A serine in a short loop between two strands marked this site on the YdhG-like domain-containing protein, with an isoleucine, several tyrosines and some basic side chains nearby. The binder was a nanobody, numbered here sequentially, like the target, rather than by an antibody scheme. Every structure and every effect on binding came from computation, not experiment.

Target sequence: MADDSDVTAFLATVPDAQRRADAERLCELAAEVTGAPPALWSGSIIGFGSHHYRYESGREGDTPAIGFSPRKAALVLYYLPDDESLRARLGSHTTGKGCVYVKRLADVDEEVLGELIRAAFQTRNVT

Starting nanobody: EVQLVESGGGLVQAGGSLRLSCVASGITIDDDLMAWYRQPPGNERDWVATISDDGTRYADSVKGRFTVSRDNAKNTLYLQMNSLEPEDTATYYCWDMEYDIWGQGTLVTVSS

Predicted starting complex, target first:
């Protein structure tokens, strides 16, 4: 289990000041909405909660229940639900490969984003 | 069908080297966030290394000895493992975070 110092140290490595500030705010929002502490997964993903899955093929894995990564081109949000109504109200974003890409947190409605995060966490998180 | 297939595992003496490959099909890996994990016998799966558009990161236990890289023309992720120790014995898995898929693993055994 990674502690807050691992997440803090990772965020300090984000060179773009605006991306870093947005990542810090998104971390606060996700922690507030989920009630879970942030943890660093795979050295690059800020995650909240835990999820285990097994495919019919026998493949399985563990993931955060919800997570994001401050990437070079965007904030990349993982595991947001396919709720078309909420996503339509989210604000400026793109999608691809099952992820939601946000260039600036100011371009999205944080209340709608919080609803998406909470829904993903409630569905996916295992205690 | 989307698939990751690891290869290159085997038996090697301590101090030796191996290069693992993870070939993707059904997707293009581009600059996806991808990682190597390993599962030692009887233990949980541990993070090893990550590559993304921001560069690479390594677990402390492998830093300086292992290098993750990729060749987009071959749609392949690599893990170069040098100065292998018996504690590196594990099944090694590759993972693509963007598609949330795992390979089936390749076994590395390091003998003393």
């Amino acid at each position: 289990m990674a502690d807050d110092s691992d997440v803090t140290a990772f965020l300090a490595t984000v060179p773009d000041a605006q991306r870093r500030a947005d990542a810090e705010r998104l971390c606060e929002l996700a922690a507030e909405v989920t009630g879970a502490p942030p943890a660093l997964w795979s050295g690059s993903i800020i995650g909240f909660g835990s999820h285990h899955y097994r495919y019919e093929s026998g493949r399985e894995g563990d993931t955060p229940a919800i997570g994001f990564s401050p990437r070079k081109a965007a904030l990349v949000l993982y595991y947001l639900p396919d709720d078309e109504s909420l996503r339509a109200r989210l604000g400026s974003h793109t999608t691809g490969k099952g992820c939601v890409y946000v260039k600036r947190l100011a371009d999205v409605d944080e209340e709608v984003l919080g609803e998406l995060i909470r829904a993903a966490f409630q569905t996916r998180n295992v205690t | 069908e989307v698939q990751l297939v690891e290869s290159g595992g085997g038996l090697v003496q301590a101090g030796g080297s191996l290069r693992l490959s993870c070939v993707a099909s059904g997707i293009t890996i581009d600059d996806d966030l991808m990682a190597w994990y390993r599962q030692p016998p009887g233990n949980e799966r541990d993070w090893v290394a990550t590559i993304s558009d921001d560069g690479t990161r390594y677990a402390d236990s492998v830093k300086g000895r292992f290098t993750v890289s990729r060749d987009n023309a071959k749609n392949t992720l690599y893990l170069q493992m040098n100065s292998l120790e018996p504690e590196d014995t594990a099944t090694y898995y590759c993972w693509d975070m963007e598609y949330d898929i795992w390979g089936q693993g390749t076994l590395v055994t390091v003998s003393s």

The first candidate changed the binder by E98N, and predicted binding improved. In CDR3, Glu98 had formed a salt bridge with target Arg71 and a hydrogen bond with target Tyr101. Asn98 gave up both, stayed against target Lys97 and bonded to its backbone, while the binder's Thr28 backbone also gained a bond to that lysine. An amide can donate a hydrogen bond where a carboxylate cannot, which probably suited this loop. The mutation was kept.

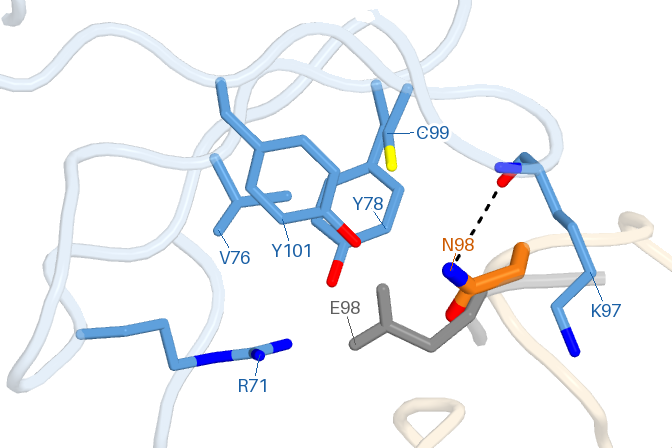
E98N near target Arg71, Lys97 and Tyr101, with the old side chain gray, the new one orange and target residues blue. In every panel, a dashed line is a polar contact in that particular model; only those that persist from model to model count as bonds in the text.

L33Y, in CDR1, made for a better predicted binder. Leu33 had rested on target Ile45. The tyrosine kept that contact, reached target Ser42 and Arg71, and hydrogen-bonded to the Ser42 backbone and Ser44, although binder Trp102 lost its hold on target Tyr53. A ring tipped with a hydroxyl seemed to match this partly greasy, partly polar surface, and it was carried forward.

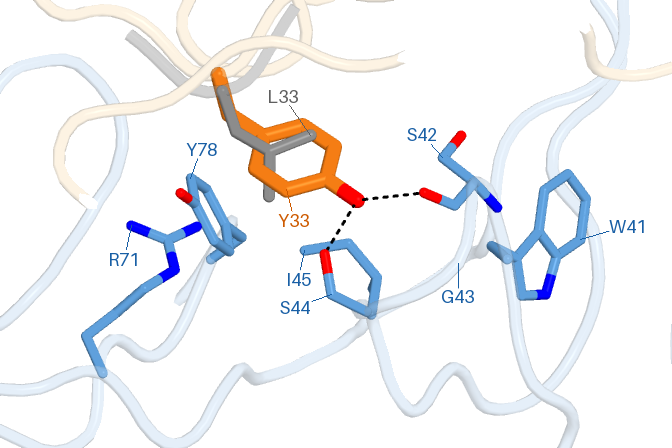
L33Y among target Ser42, Ser44, Ile45 and Arg71.

With D30S, D31N and D100G together, the binder was predicted to outperform the best design so far. In CDR1, Ser30 exchanged a salt bridge to target Lys97 for a backbone hydrogen bond, while position 31 had no lasting contact before or after. In CDR3, Gly100 surrendered the aspartate's salt bridge to target Arg124 and hydrogen bond to target Thr63, and only grazed the surface. Shedding carboxylates may have lowered the cost of stripping away water, but no single mutation could be credited. All three were kept.

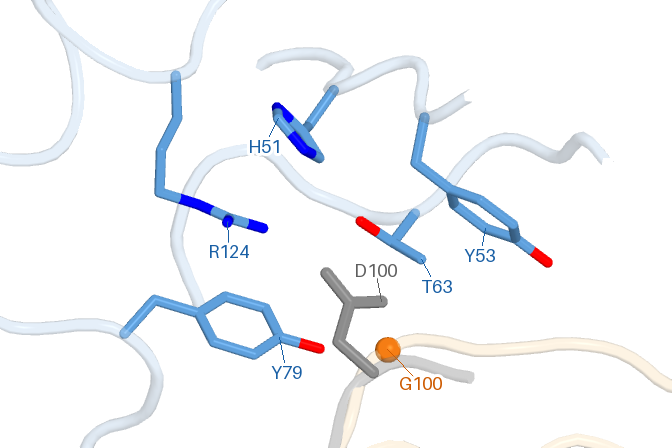
D100G beside target Thr63, Tyr79 and Arg124.

For predicted binding, D54Y was very harmful. Asp54, in CDR2, had lain against target Arg71 and Lys72 and bonded to the Lys72 backbone. Tyrosine kept the packing but lost that bond, along with a negative charge that presumably suited two basic neighbours. Asp54 stayed.

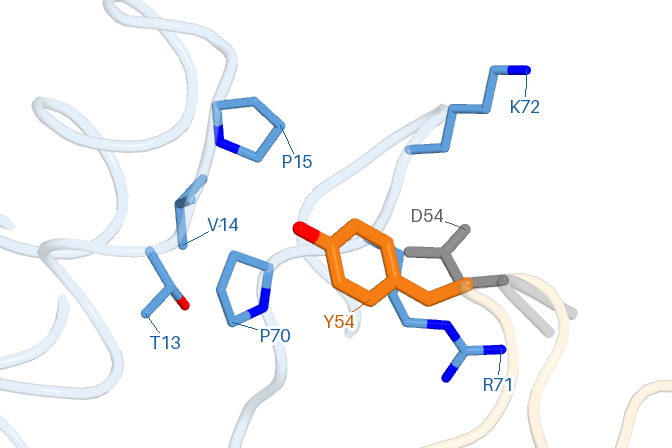
D54Y beside target Pro70, Arg71 and Lys72.

The T50N candidate came out about level in predicted affinity. Either residue at this CDR2 position bonded to the backbone of target Ser42. Asparagine added a bond to target Ser44, but binder Tyr33 lost its own bond to that serine, so the exchange may simply have cancelled out. Thr50 was retained.

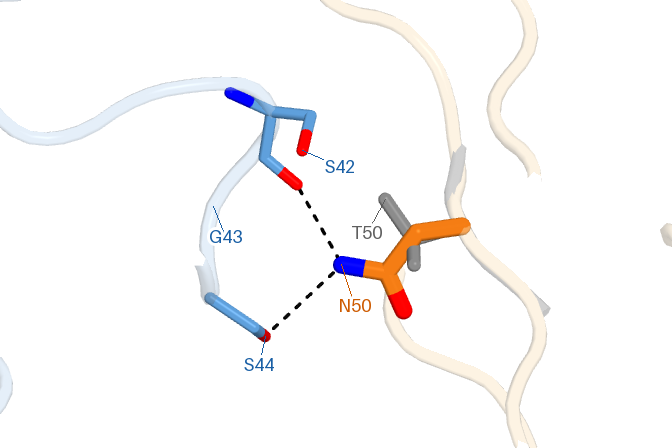
T50N next to target Ser42, Gly43 and Ser44.

The binder was next changed by I29T, Y33F and N98D, and predicted binding suffered. Position 29, in CDR1, only brushed target Lys97 either way. Phe33 preserved the ring's packing without the hydrogen bonds to target Ser42 and Ser44, and Asp98 lost the bond to the target's Lys97 backbone. Either loss could have been responsible, and the set was dropped.

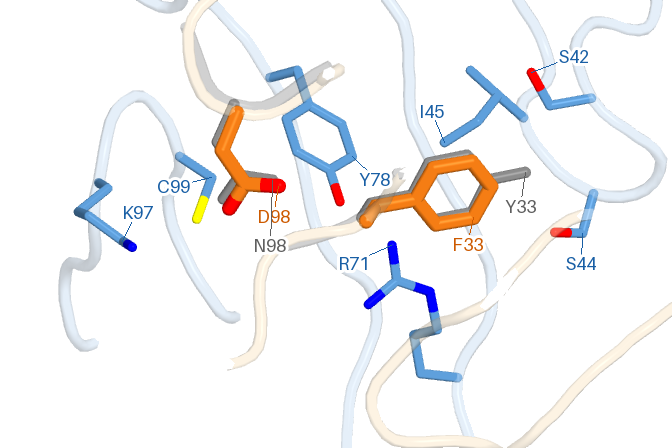
Y33F and N98D with target Ser42, Ser44, Ile45 and Lys97.

D32N, D54N and Y99T made for a far worse binder in the model. Target Lys97 lost its salt bridge with binder Asp32, its packing with Tyr99 in CDR3 and its bond to the binder's Ser30 backbone. Asn54 still bonded to the target's Lys72 backbone but no longer packed against that residue. Neutralizing acids at two basic patches was a plausible cause, though inseparable from removing the ring. None was adopted.

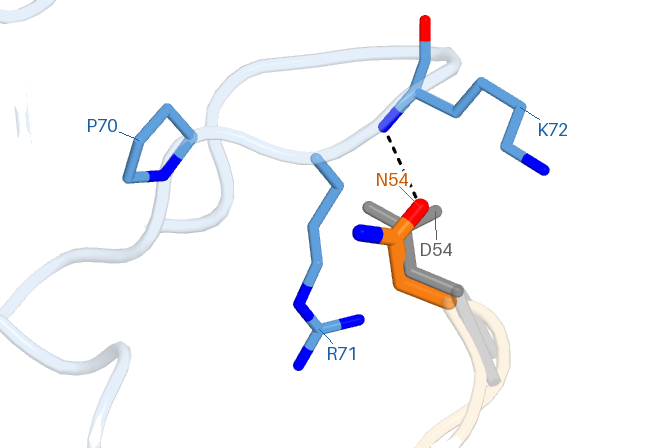
D54N near target Pro70, Arg71 and Lys72.

Carrying D32N, Y33L and N98T, the binder was predicted to underperform the best design so far. The salt bridge to target Lys97 went again, and Thr98 touched that lysine without bonding to its backbone. Leu33 reached only target Ile45. With polar contacts lost in several places, the blame could not be apportioned, and the candidate was set aside.

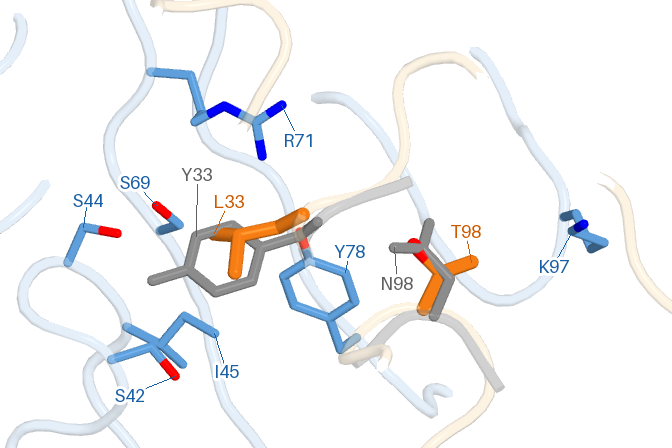
Y33L and N98T with target Ser42, Ile45, Arg71 and Lys97.

S52W did great harm to predicted binding. Ser52, in CDR2, had scarcely met target Arg71. Tryptophan packed against it, but binder Asp53 lost its salt bridge to that arginine, and binder Asp54 lost both its Arg71 contact and its bond to the target's Lys72 backbone. The indole apparently crowded out its neighbours, so the serine remained.

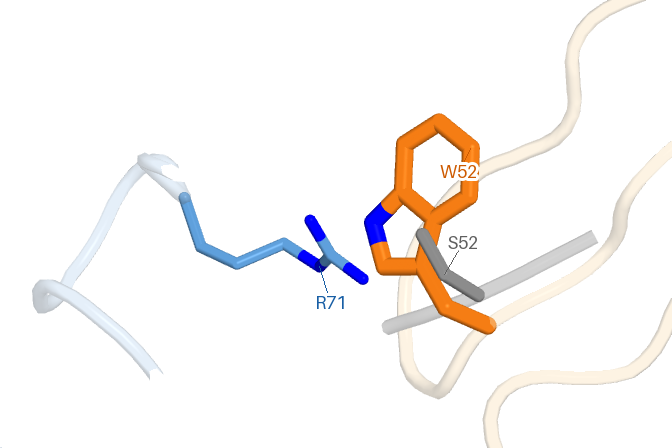
S52W beside target Arg71.

The candidate combining Y33W, N98W and G100L showed a large loss of predicted affinity. Tyr33 had bonded to target Ser42 and Ser44, Asn98 had held the target's Lys97 backbone, and Gly100 had hardly met the surface. The new complex could not be placed reliably, so there were no new contacts to explain the result. Three larger side chains may have been more than the interface could accommodate, and all were discarded.

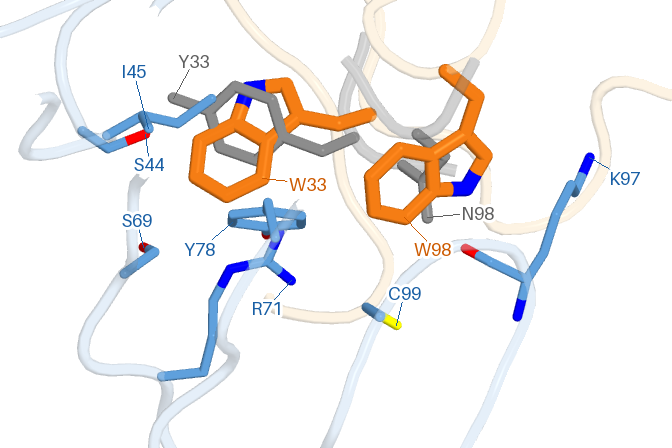
Y33W and N98W with target Ser44, Ile45, Arg71 and Lys97.

When the binder was changed by Y33E, predicted binding weakened. Glutamate kept a hydrogen bond to target Ser44 and contact with Ile45, and even formed a salt bridge with Arg71, but it let go of Ser42. The new ion pair seemed a poor trade for the tyrosine's grip on that loop, and Tyr33 stayed.

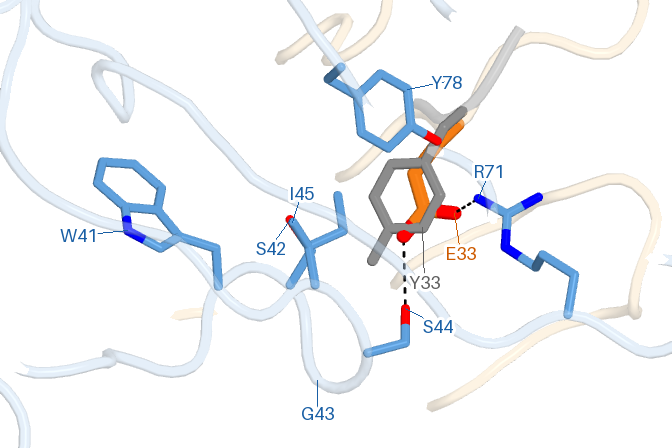
Y33E among target Ser42, Ser44, Ile45 and Arg71.

Y33W on its own made for a far worse predicted binder. The indole lay against target Ser44, Ile45 and Arg71 but made none of the tyrosine's hydrogen bonds. Binder Trp47 and Trp95 also lost contacts with target Ser42, and binder Met97 came away from target Pro64, which suggested that the larger ring disturbed the fit around it. The mutation was not kept.

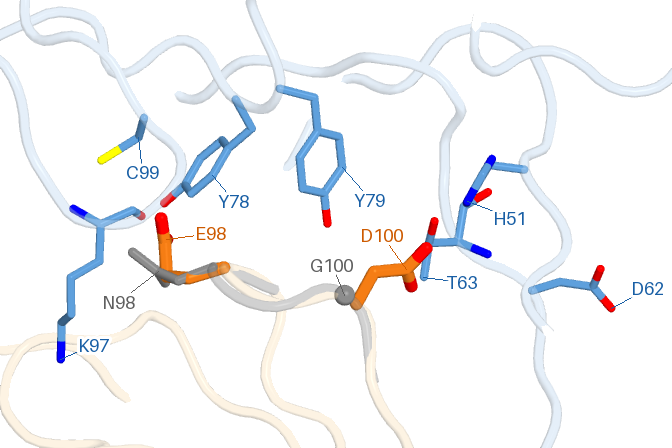
N98E and G100D, from the next candidate, laid onto the earlier design's pose near target Thr63, Tyr79 and Lys97.



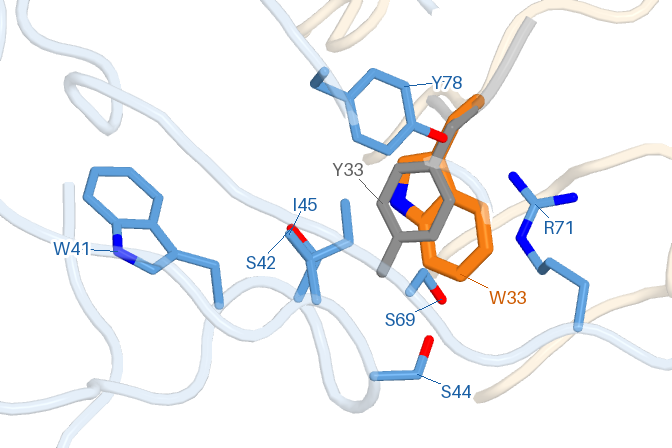
Y33W among target Ser42, Ser44, Ile45 and Arg71.

With D54E, N98E and G100D, a candidate actually tried just before Y33W, the binder was predicted to fall far short of the best design so far. These mutations lengthened the acid facing target Arg71 and Lys72, removed the amide bonded to target Lys97 and restored two of the starting acids in CDR3. No dependable arrangement of the complex emerged, so contacts could not account for the loss, and none of the three was carried forward.

For predicted binding, I29H, Y33N and R57D together were harmful. His29 made no lasting contact, where isoleucine had made little. Asn33 touched only target Ile45, seemingly too short to reach the serines. In CDR2, Arg57 had rested on target Ser44, whereas aspartate merely skimmed Gly43. The hold on that loop probably loosened, though the mutations could not be judged separately, and the set was dropped.

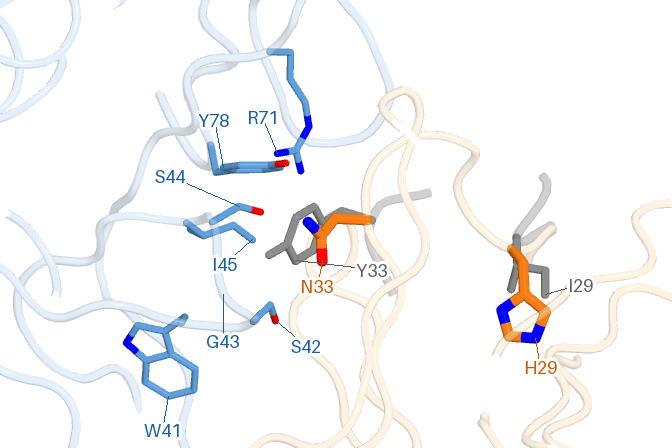
Y33N and I29H with target Ser42, Ser44, Ile45 and Arg71.

The D54V candidate lost a great deal of predicted affinity. Valine made only glancing contact with target Arg71 and Lys72, and the aspartate's bond to the Lys72 backbone disappeared. A branched hydrocarbon presumably had little to offer this basic patch, so Asp54 remained.

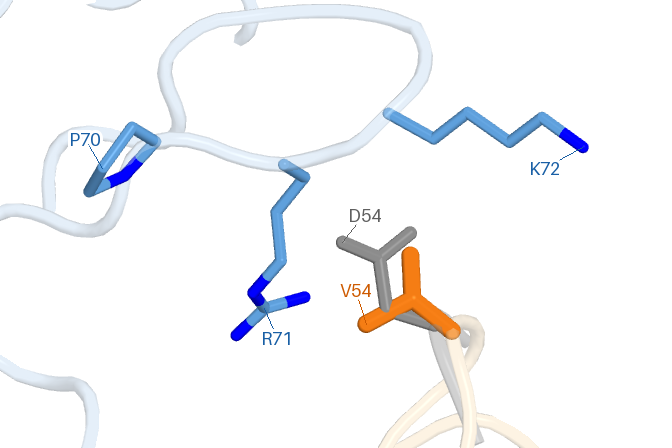
D54V beside target Pro70, Arg71 and Lys72.

Changing the binder by D54Q impaired predicted binding, though less than valine or tyrosine had. Glutamine kept the contact with target Arg71 and the bond to the Lys72 backbone, but lost the charge and the packing against Lys72. The surviving bond may have softened the loss, and the aspartate was again retained.

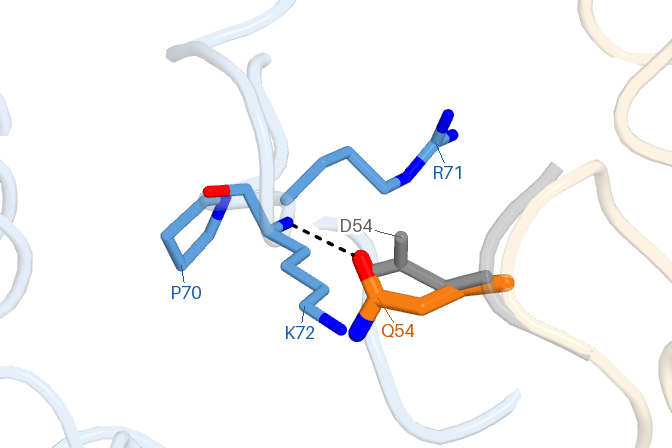
D54Q beside target Pro70, Arg71 and Lys72.

The best design overall was the third candidate, carrying D30S, D31N, L33Y, E98N and D100G. It was predicted to bind far better than the starting nanobody, and its interface was modelled with confidence.

Final nanobody: EVQLVESGGGLVQAGGSLRLSCVASGITISNDYMAWYRQPPGNERDWVATISDDGTRYADSVKGRFTVSRDNAKNTLYLQMNSLEPEDTATYYCWDMNYGIWGQGTLVTVSS

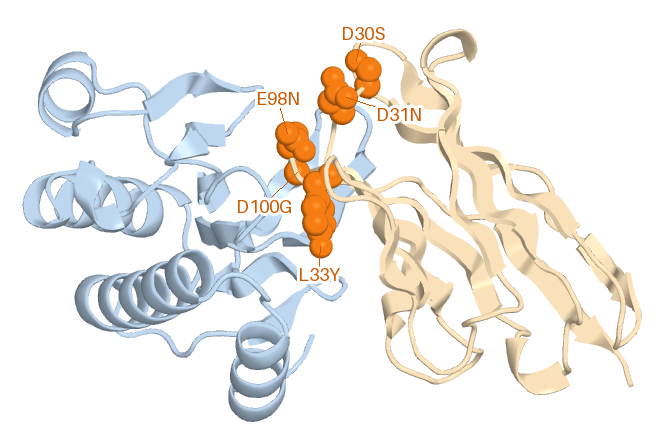
The whole final complex, with the target pale blue, the binder pale orange and the side chains that differ from the start as orange spheres.

The predictions favored a binder that engaged three target loops. At target Ser42, they preferred tyrosine at binder position 33, its ring on Ile45 and its hydroxyl bonded to the serines, supported by binder Tyr37, Trp47 and a small polar residue at 50. At target Arg71 and Lys72, they favored aspartate at binder position 54, next to the salt-bridging Asp53 and a small residue at 52. At target Lys97, they favored asparagine at binder position 98, accompanied by Ser30, Asp32 and Tyr99, whose separate contributions were not established. Binder Trp95, Met97, Ile101 and Trp102 supplied hydrophobic packing around target Trp41, Pro64 and the tyrosines, but were never varied. The changes to avoid were tryptophan at 33 or 52, replacement of Asp54, an acid at 98, and giving up the tyrosine's hydrogen bonds, even in exchange for a salt bridge.